# Mutating an antibody Fv against a Polaromonas Hpt domain-containing protein

The target was an Hpt domain-containing protein from Polaromonas.

Target sequence: MSRSRLELLQFMEAQRADYRRTLPEKMTQIEALWHDAQQAGEAPDKLGALERLAHSLHGTAGTYGFRDLSHAGHALELAVRALMDAGAAPTGAQQLQITQAINAVRLSLPSQSPLTLP

Starting Fv, numbered sequentially along each chain: VH: QVQLVQSGGGVVQPRRSLRLSCAASGFTFSKYAMHWVRQAPGKGLEWVAVISYDGSKKYYADSVKGRFTVSRDNSKNTLYLQMNSLRAEDTSVYYCARDLFPTRPLITFFQILATWGQGTLVTVSS VL: QPVLTQPPSASGSPGQRVTISCSGSSSNFGAILVNWYQQLPGTAPKLLIYSNNKRPSGVPDRFSGSKSGTSASLAISGLQSEDEAVYYCAALQASDTLNLVFGGGTKLTVL

Backbone model:
Amino acid sequence: MSRSRLELLQFMEAQRADYRRTLPEKMTQIEALWHDAQQAGEAPDKLGALERLAHSLHGTAGTYGFRDLSHAGHALELAVRALMDAGAAPTGAQQLQITQAINAVRLSLPSQSPLTLP
Amino acid sequence: QVQLVQSGGGVVQPRRSLRLSCAASGFTFSKYAMHWVRQAPGKGLEWVAVISYDGSKKYYADSVKGRFTVSRDNSKNTLYLQMNSLRAEDTSVYYCARDLFPTRPLITFFQILATWGQGTLVTVSS
Amino acid sequence: QPVLTQPPSASGSPGQRVTISCSGSSSNFGAILVNWYQQLPGTAPKLLIYSNNKRPSGVPDRFSGSKSGTSASLAISGLQSEDEAVYYCAALQASDTLNLVFGGGTKLTVL
Repeated sequence: MSRSRLELLQFMEAQRADYRRTLPEKMTQIEALWHDAQQAGEAPDKLGALERLAHSLHGTAGTYGFRDLSHAGHALELAVRALMDAGAAPTGAQQLQITQAINAVRLSLPSQSPLTLP
Repeated sequence: QVQLVQSGGGVVQPRRSLRLSCAASGFTFSKYAMHWVRQAPGKGLEWVAVISYDGSKKYYADSVKGRFTVSRDNSKNTLYLQMNSLRAEDTSVYYCARDLFPTRPLITFFQILATWGQGTLVTVSS
Repeated sequence: QPVLTQPPSASGSPGQRVTISCSGSSSNFGAILVNWYQQLPGTAPKLLIYSNNKRPSGVPDRFSGSKSGTSASLAISGLQSEDEAVYYCAALQASDTLNLVFGGGTKLTVL
């Protein structure tokens, strides 16, 4: 492997590692936004923020090669957008759909530590 | 060690009732969603029901809805399946299973069945 | 119609690699997380793979999972006689339900 090719691979791996380190906070934000969106008077702003975060996650995870995470982010984006477009309080099925999409994001996160996961 | 020990199976006539038990040990039972899965002789696996960690949410397969009731007693670390109006097609080995991760009030079921009981045969026959 | 389709059987010789497919009929299959279970004869199922490609503690690394936008796959490398079992894929029927669906199962024979 040439020196230039090795240096490129090392740079790409560093970029992926930096991105990976941002994911725990993004996950915390997703959970908080959904929790807050279910509070009286906050839903439109919080759903909008959640949709934008899911959209960004779909794009950035795809760019860095985290395909499962990118797909989960997209599913969450679509579910939130459908609720926003309906303009009404979520049905039980819509709440379940969004909660399952958030779970899929959580389950698609790359490992942050060698410690045993639950 | 995490363990699920089942009891309550047997032979029963159609349209009768039977209650299955699944006793849990080695983990904090009250933090986990629990499932029932069945397998007819020579056939594949069929999901039956799920119950949330506190028993507040219950979901059923269409094939058993209205006839089966899942319940739990967290003080006894025990999961139950009440099977009413039994039919020949309910003949199966019934498994209880624990969801992989503990659940939270605002976090839904994971549907990843990590620990399984040994299975209990229910035969519905006249 | 069933959501998850598996071949009814597969076979391989000791030391070889075998793959078992699991095809979903949902248009959103790319976002669906697939789990795999092994059932040895006369025993309860055992979780092998969760969330497409993750191994729980105690599962040998010769078992691996992958998923594309059209199908999921379980791969078993270094095939051993004790791998002779029925393998099930599983996933949610739809994202707005809790109905778990199993594939029909693939009986793996070690020759």

All structures and effects on binding were predicted and scored by computer, not measured.

## Heavy F109L with light N53K, A94L and S95R

This mutant was superior to the starting design by the score and became the parent. In CDR-L2, light N53 had only grazed target D68, whereas K53 formed a salt bridge with it. In CDR-L3, light A94 had lacked a stable contact, and the longer leucine reached target L96, Q97 and Q100. Light R95 gave up serine's faint contacts with those residues.

In CDR-H3, heavy L109 settled against target N103, which phenylalanine had merely brushed. Elsewhere, heavy Y59 gained target L96, while heavy F110 lost target L107 and light D96 lost target Q97. The charge pair and added packing were plausible contributors, but no mutation could be credited alone.

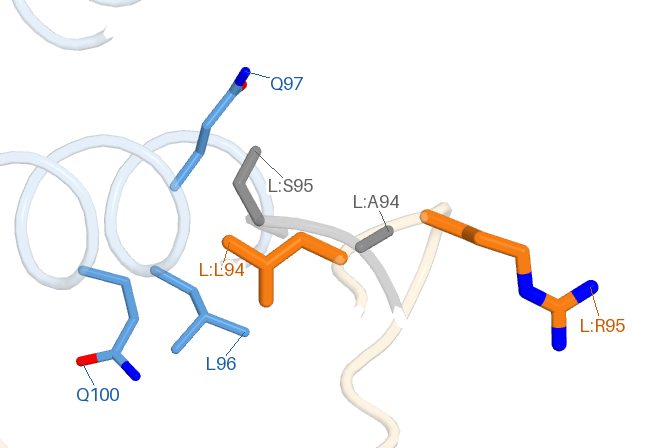
Light A94L and S95R beside target L96, Q97 and Q100, with old side chains gray, new ones orange and target residues blue. Throughout, dashed lines are the polar contacts of just the one model drawn; the text goes by what most predictions agree on, which may be fewer bonds.

## Heavy Y59I, R104W and L106S with light G30F

These mutations were expected to reduce affinity sharply and were dropped. In the parent, heavy Y59 lay against target L96, heavy R104 paired with target E31, and heavy L106 rested on target H35. Light G30 made a backbone hydrogen bond to target H71. The mutant could not be placed reliably, so losing the salt bridge and crowding the glycine site were only possible explanations.

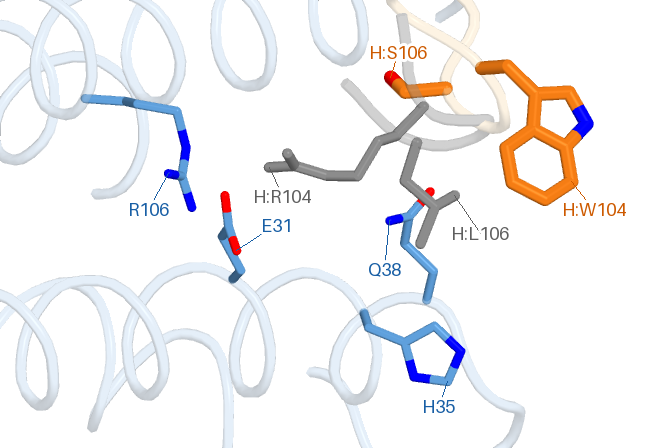
Heavy L106S and R104W, overlaid on the parent's pose, near target E31, H35, Q38 and R106.

## Light L92Y

Light L92Y was inferior by the score, and leucine stayed. Both side chains packed against target Q100 from CDR-L3, but the mutant lost the contact between light L98 and target L96. The larger ring may have shifted the loop.

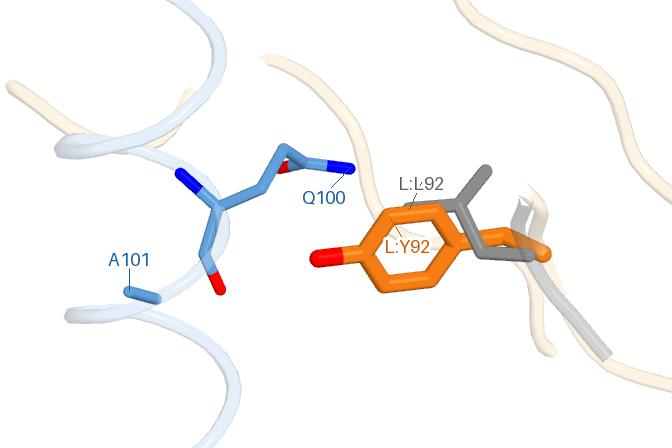
Light L92Y beside target Q100 and A101.

## Light L94E

A large reduction in affinity was expected from light L94E, so the parent stood. Leucine had nestled against target L96, Q97 and Q100, while glutamate left the binding arrangement uncertain. This patch probably suited a nonpolar side chain better than a carboxylate, which is costly to remove from water.

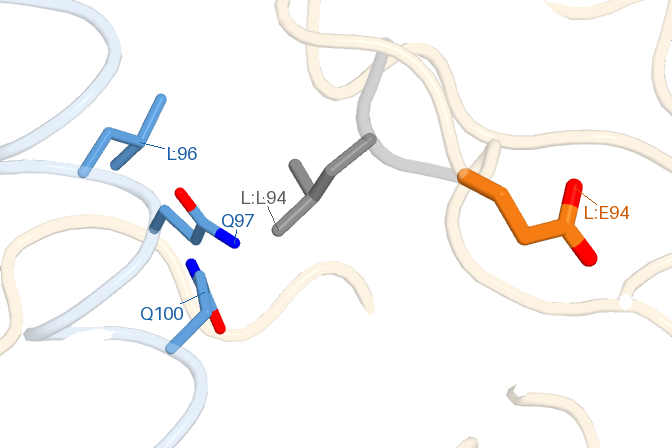
Light L94E beside target L96, Q97 and Q100.

## Heavy I107S and T108Y with light K54L and L98F

This combination was far inferior by the score and was discarded. Heavy I107 had contacted target E31 and N103, and heavy T108 had made a backbone hydrogen bond to the latter. Light K54 had hydrogen-bonded to the backbone of target L107 and L109, and light L98 had touched target L96. Leucine could not replace lysine's side-chain hydrogen bonds, but with several changes and no dependable structure, the cause remained open.

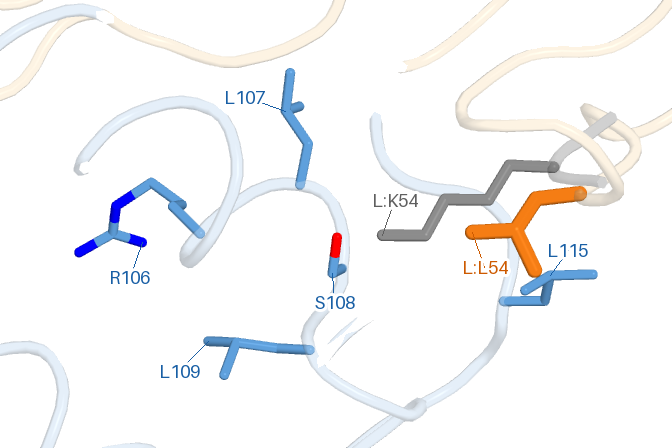
Light K54L near target R106, L107, S108, L109 and L115.

## Heavy L109Q and Q111V with light G30S and A31T

Together, these were expected to reduce affinity greatly, and none was kept. Heavy L109 had packed against target N103, while heavy Q111 had skimmed target L107. In CDR-L1, light G30 and A31 had met target H71 through a backbone hydrogen bond and packing, respectively. Larger residues may have spoiled that close approach, although the mutant's placement was too uncertain to tell.

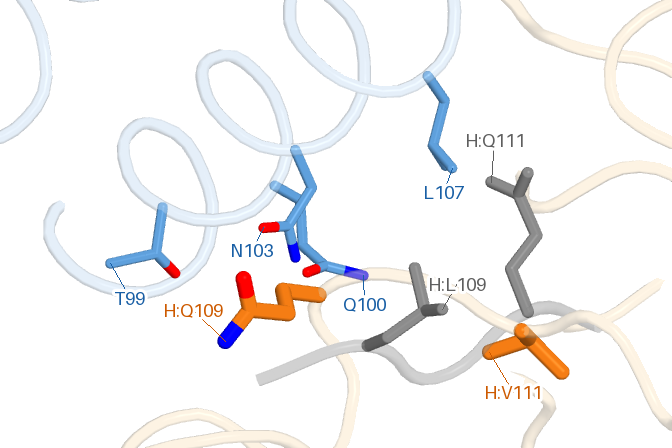
Heavy L109Q and Q111V, overlaid on the parent's pose, near target T99, Q100, N103 and L107.

## Heavy L100G

Heavy L100G was expected to enhance affinity, and this mutant became the parent. The CDR-H3 leucine had made no lasting target contact, and glycine only grazed target L115. The gains lay elsewhere: heavy F101 and light Y50 both packed against target L115, and light Y50 also hydrogen-bonded to its backbone. Removing the side chain may have provided room or flexibility for this target loop to settle against the antibody.

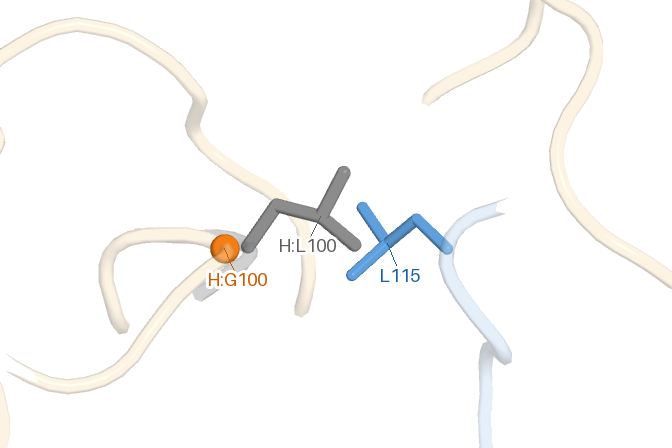
Heavy L100G near target L115.

## Heavy L109F

Restoring phenylalanine with heavy L109F proved inferior by the score, so leucine remained. Packing against target N103 gave way to backbone hydrogen bonds with target Q100 and N103, and heavy I107 lost target T99. The ring's bulk may have displaced CDR-H3 at a cost the new bonds did not repay.

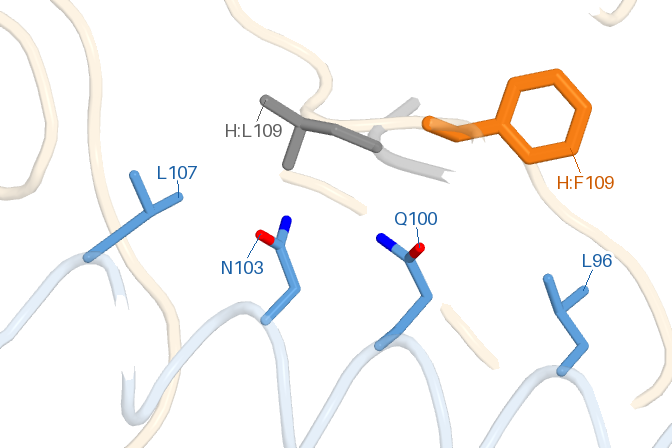
Heavy L109F near target L96, Q100, N103 and L107.

## Light A31N

Light A31N was expected to reduce affinity and was not retained. Alanine had rested on target H71, whereas asparagine lay against target A75. Heavy I107 also lost target T99. A small side chain seemed to fit better beside the histidine.

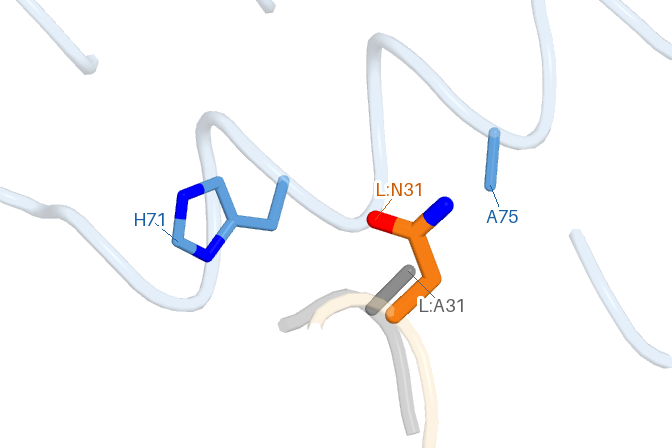
Light A31N beside target H71 and A75.

## Heavy I107F

By the score, heavy I107F was about level with the parent, which was kept. Phenylalanine preserved isoleucine's contacts with target E31, T99 and I102, reached target W34, and added a backbone hydrogen bond to target N103. The site apparently accepted either hydrophobic residue, but the contacts did not explain the lack of gain.

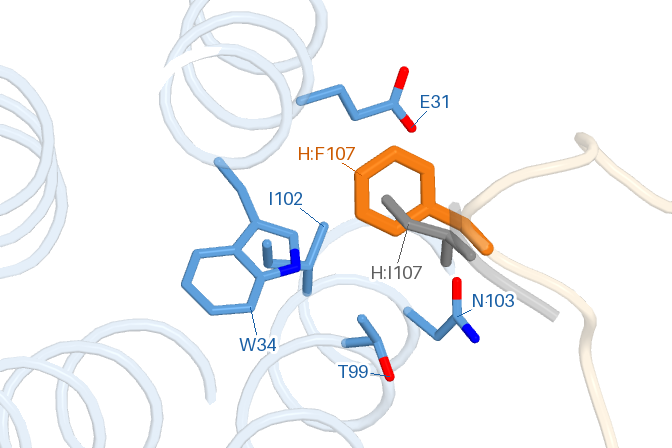
Heavy I107F among target E31, W34, T99, I102 and N103.

## Heavy L109N

Heavy L109N was superior by the score and was carried forward. Leucine had packed against target N103, yet asparagine only brushed target N103 and L107, so the contacts offered no clear explanation. Given the phenylalanine result, less bulk or more polarity may have suited this site. Glutamine had appeared only alongside other mutations and could not settle the question.

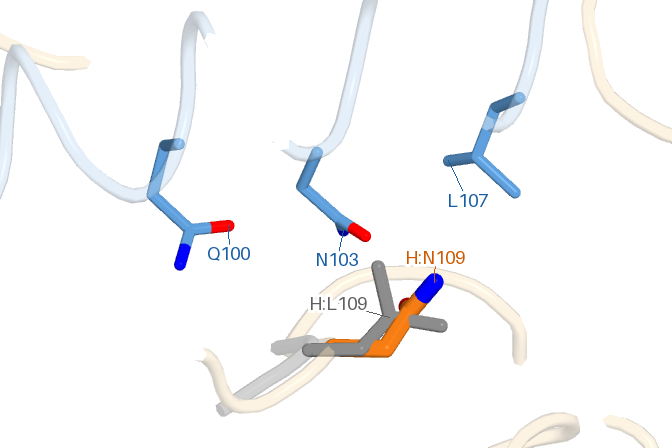
Heavy L109N near target Q100, N103 and L107.

## Light L92E

Light L92E was far inferior to the new parent by the score and was set aside. Leucine had leaned on target Q100, and no trustworthy complex emerged with glutamate. Together with the tyrosine result, this suggested a preference for a medium-sized, nonpolar side chain.

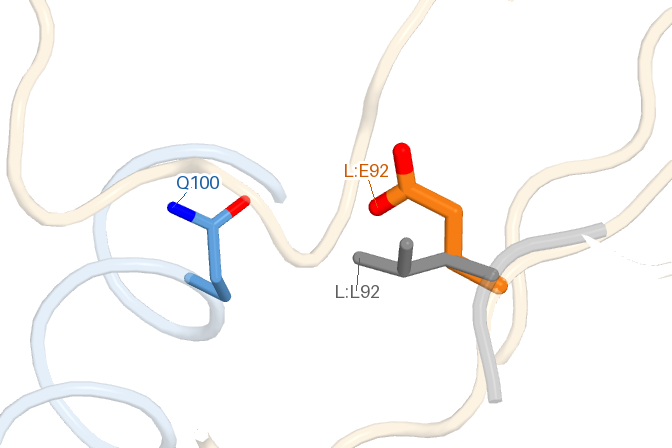
Light L92E, overlaid on the parent's pose, beside target Q100.

## Heavy R104F with light N52T, L94S and T97D

This set was expected to reduce affinity severely, leaving the parent unchanged. Heavy R104 had formed a salt bridge with target E31, hydrogen-bonded to target N103, and packed against target R106 despite their like charges. Light N52 had hydrogen-bonded to target D68, light L94 had covered target L96 and Q100, and light T97 had scarcely reached target L96. The mutant had no reliable binding mode, and lost polar bonds or lost packing could each have contributed.

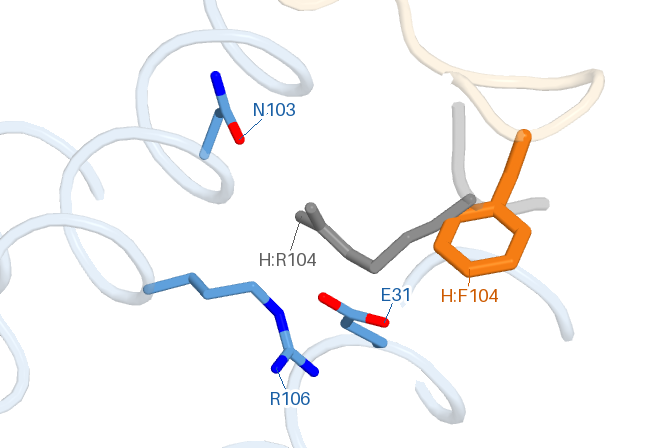
Heavy R104F, overlaid on the parent's pose, near target E31, N103 and R106.

## Light N52D

Light N52D was markedly inferior by the score and was rejected. Asparagine had hydrogen-bonded to target D68, while aspartate held no stable target contact. Hydrogen bonds from light G30 to target H71 and from light K54 to target Q112 also disappeared, although light P56 gained target L115. Replacing a hydrogen-bond donor with a negative charge probably repelled target D68.

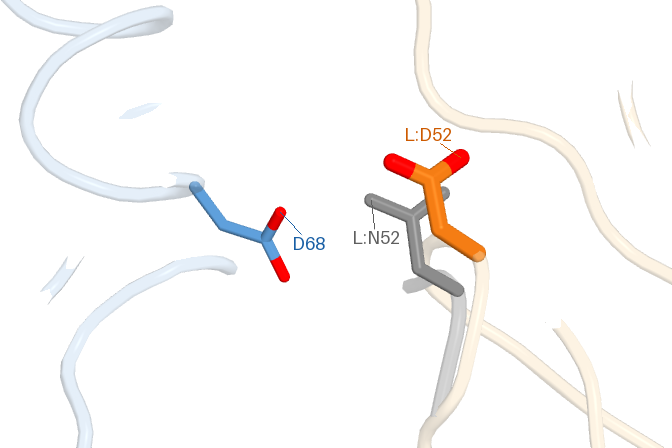
Light N52D beside target D68.

## The resulting Fv

The best design was the heavy L109N mutant, far superior to the start by the score and with a confidently modelled interface. Relative to the start, it carried heavy L100G and F109N and light N53K, A94L and S95R.

Final sequence: VH: QVQLVQSGGGVVQPRRSLRLSCAASGFTFSKYAMHWVRQAPGKGLEWVAVISYDGSKKYYADSVKGRFTVSRDNSKNTLYLQMNSLRAEDTSVYYCARDGFPTRPLITNFQILATWGQGTLVTVSS VL: QPVLTQPPSASGSPGQRVTISCSGSSSNFGAILVNWYQQLPGTAPKLLIYSNKKRPSGVPDRFSGSKSGTSASLAISGLQSEDEAVYYCAALQLRDTLNLVFGGGTKLTVL

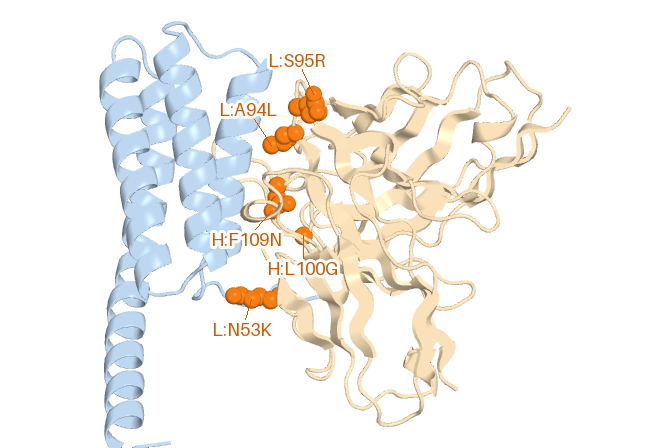
The final complex, with the target pale blue, the binder pale orange and side chains that differ from the start as orange spheres.

## What the predictions favored

Along the target's helices, the predictions favored leucines at light 92 and 94, against target Q100 and L96, and either isoleucine or phenylalanine at heavy 107. Target D68 was best met by a neutral hydrogen-bond donor at light 52. The salt bridges from light K53 to target D68 and from heavy R104 to target E31 also featured in the best interface, as did hydrogen bonds from light K54 to the target backbone, though none of these residues was tested alone.

Elsewhere, small residues were favored: alanine at light 31 beside target H71, asparagine at heavy 109, and glycine at heavy 100, with the aromatic heavy F101 and light Y50 engaging target L115. The predictions argued most clearly against acidic side chains at light 52, 92 and 94, and also against added bulk at light 31, light 92 and heavy 109.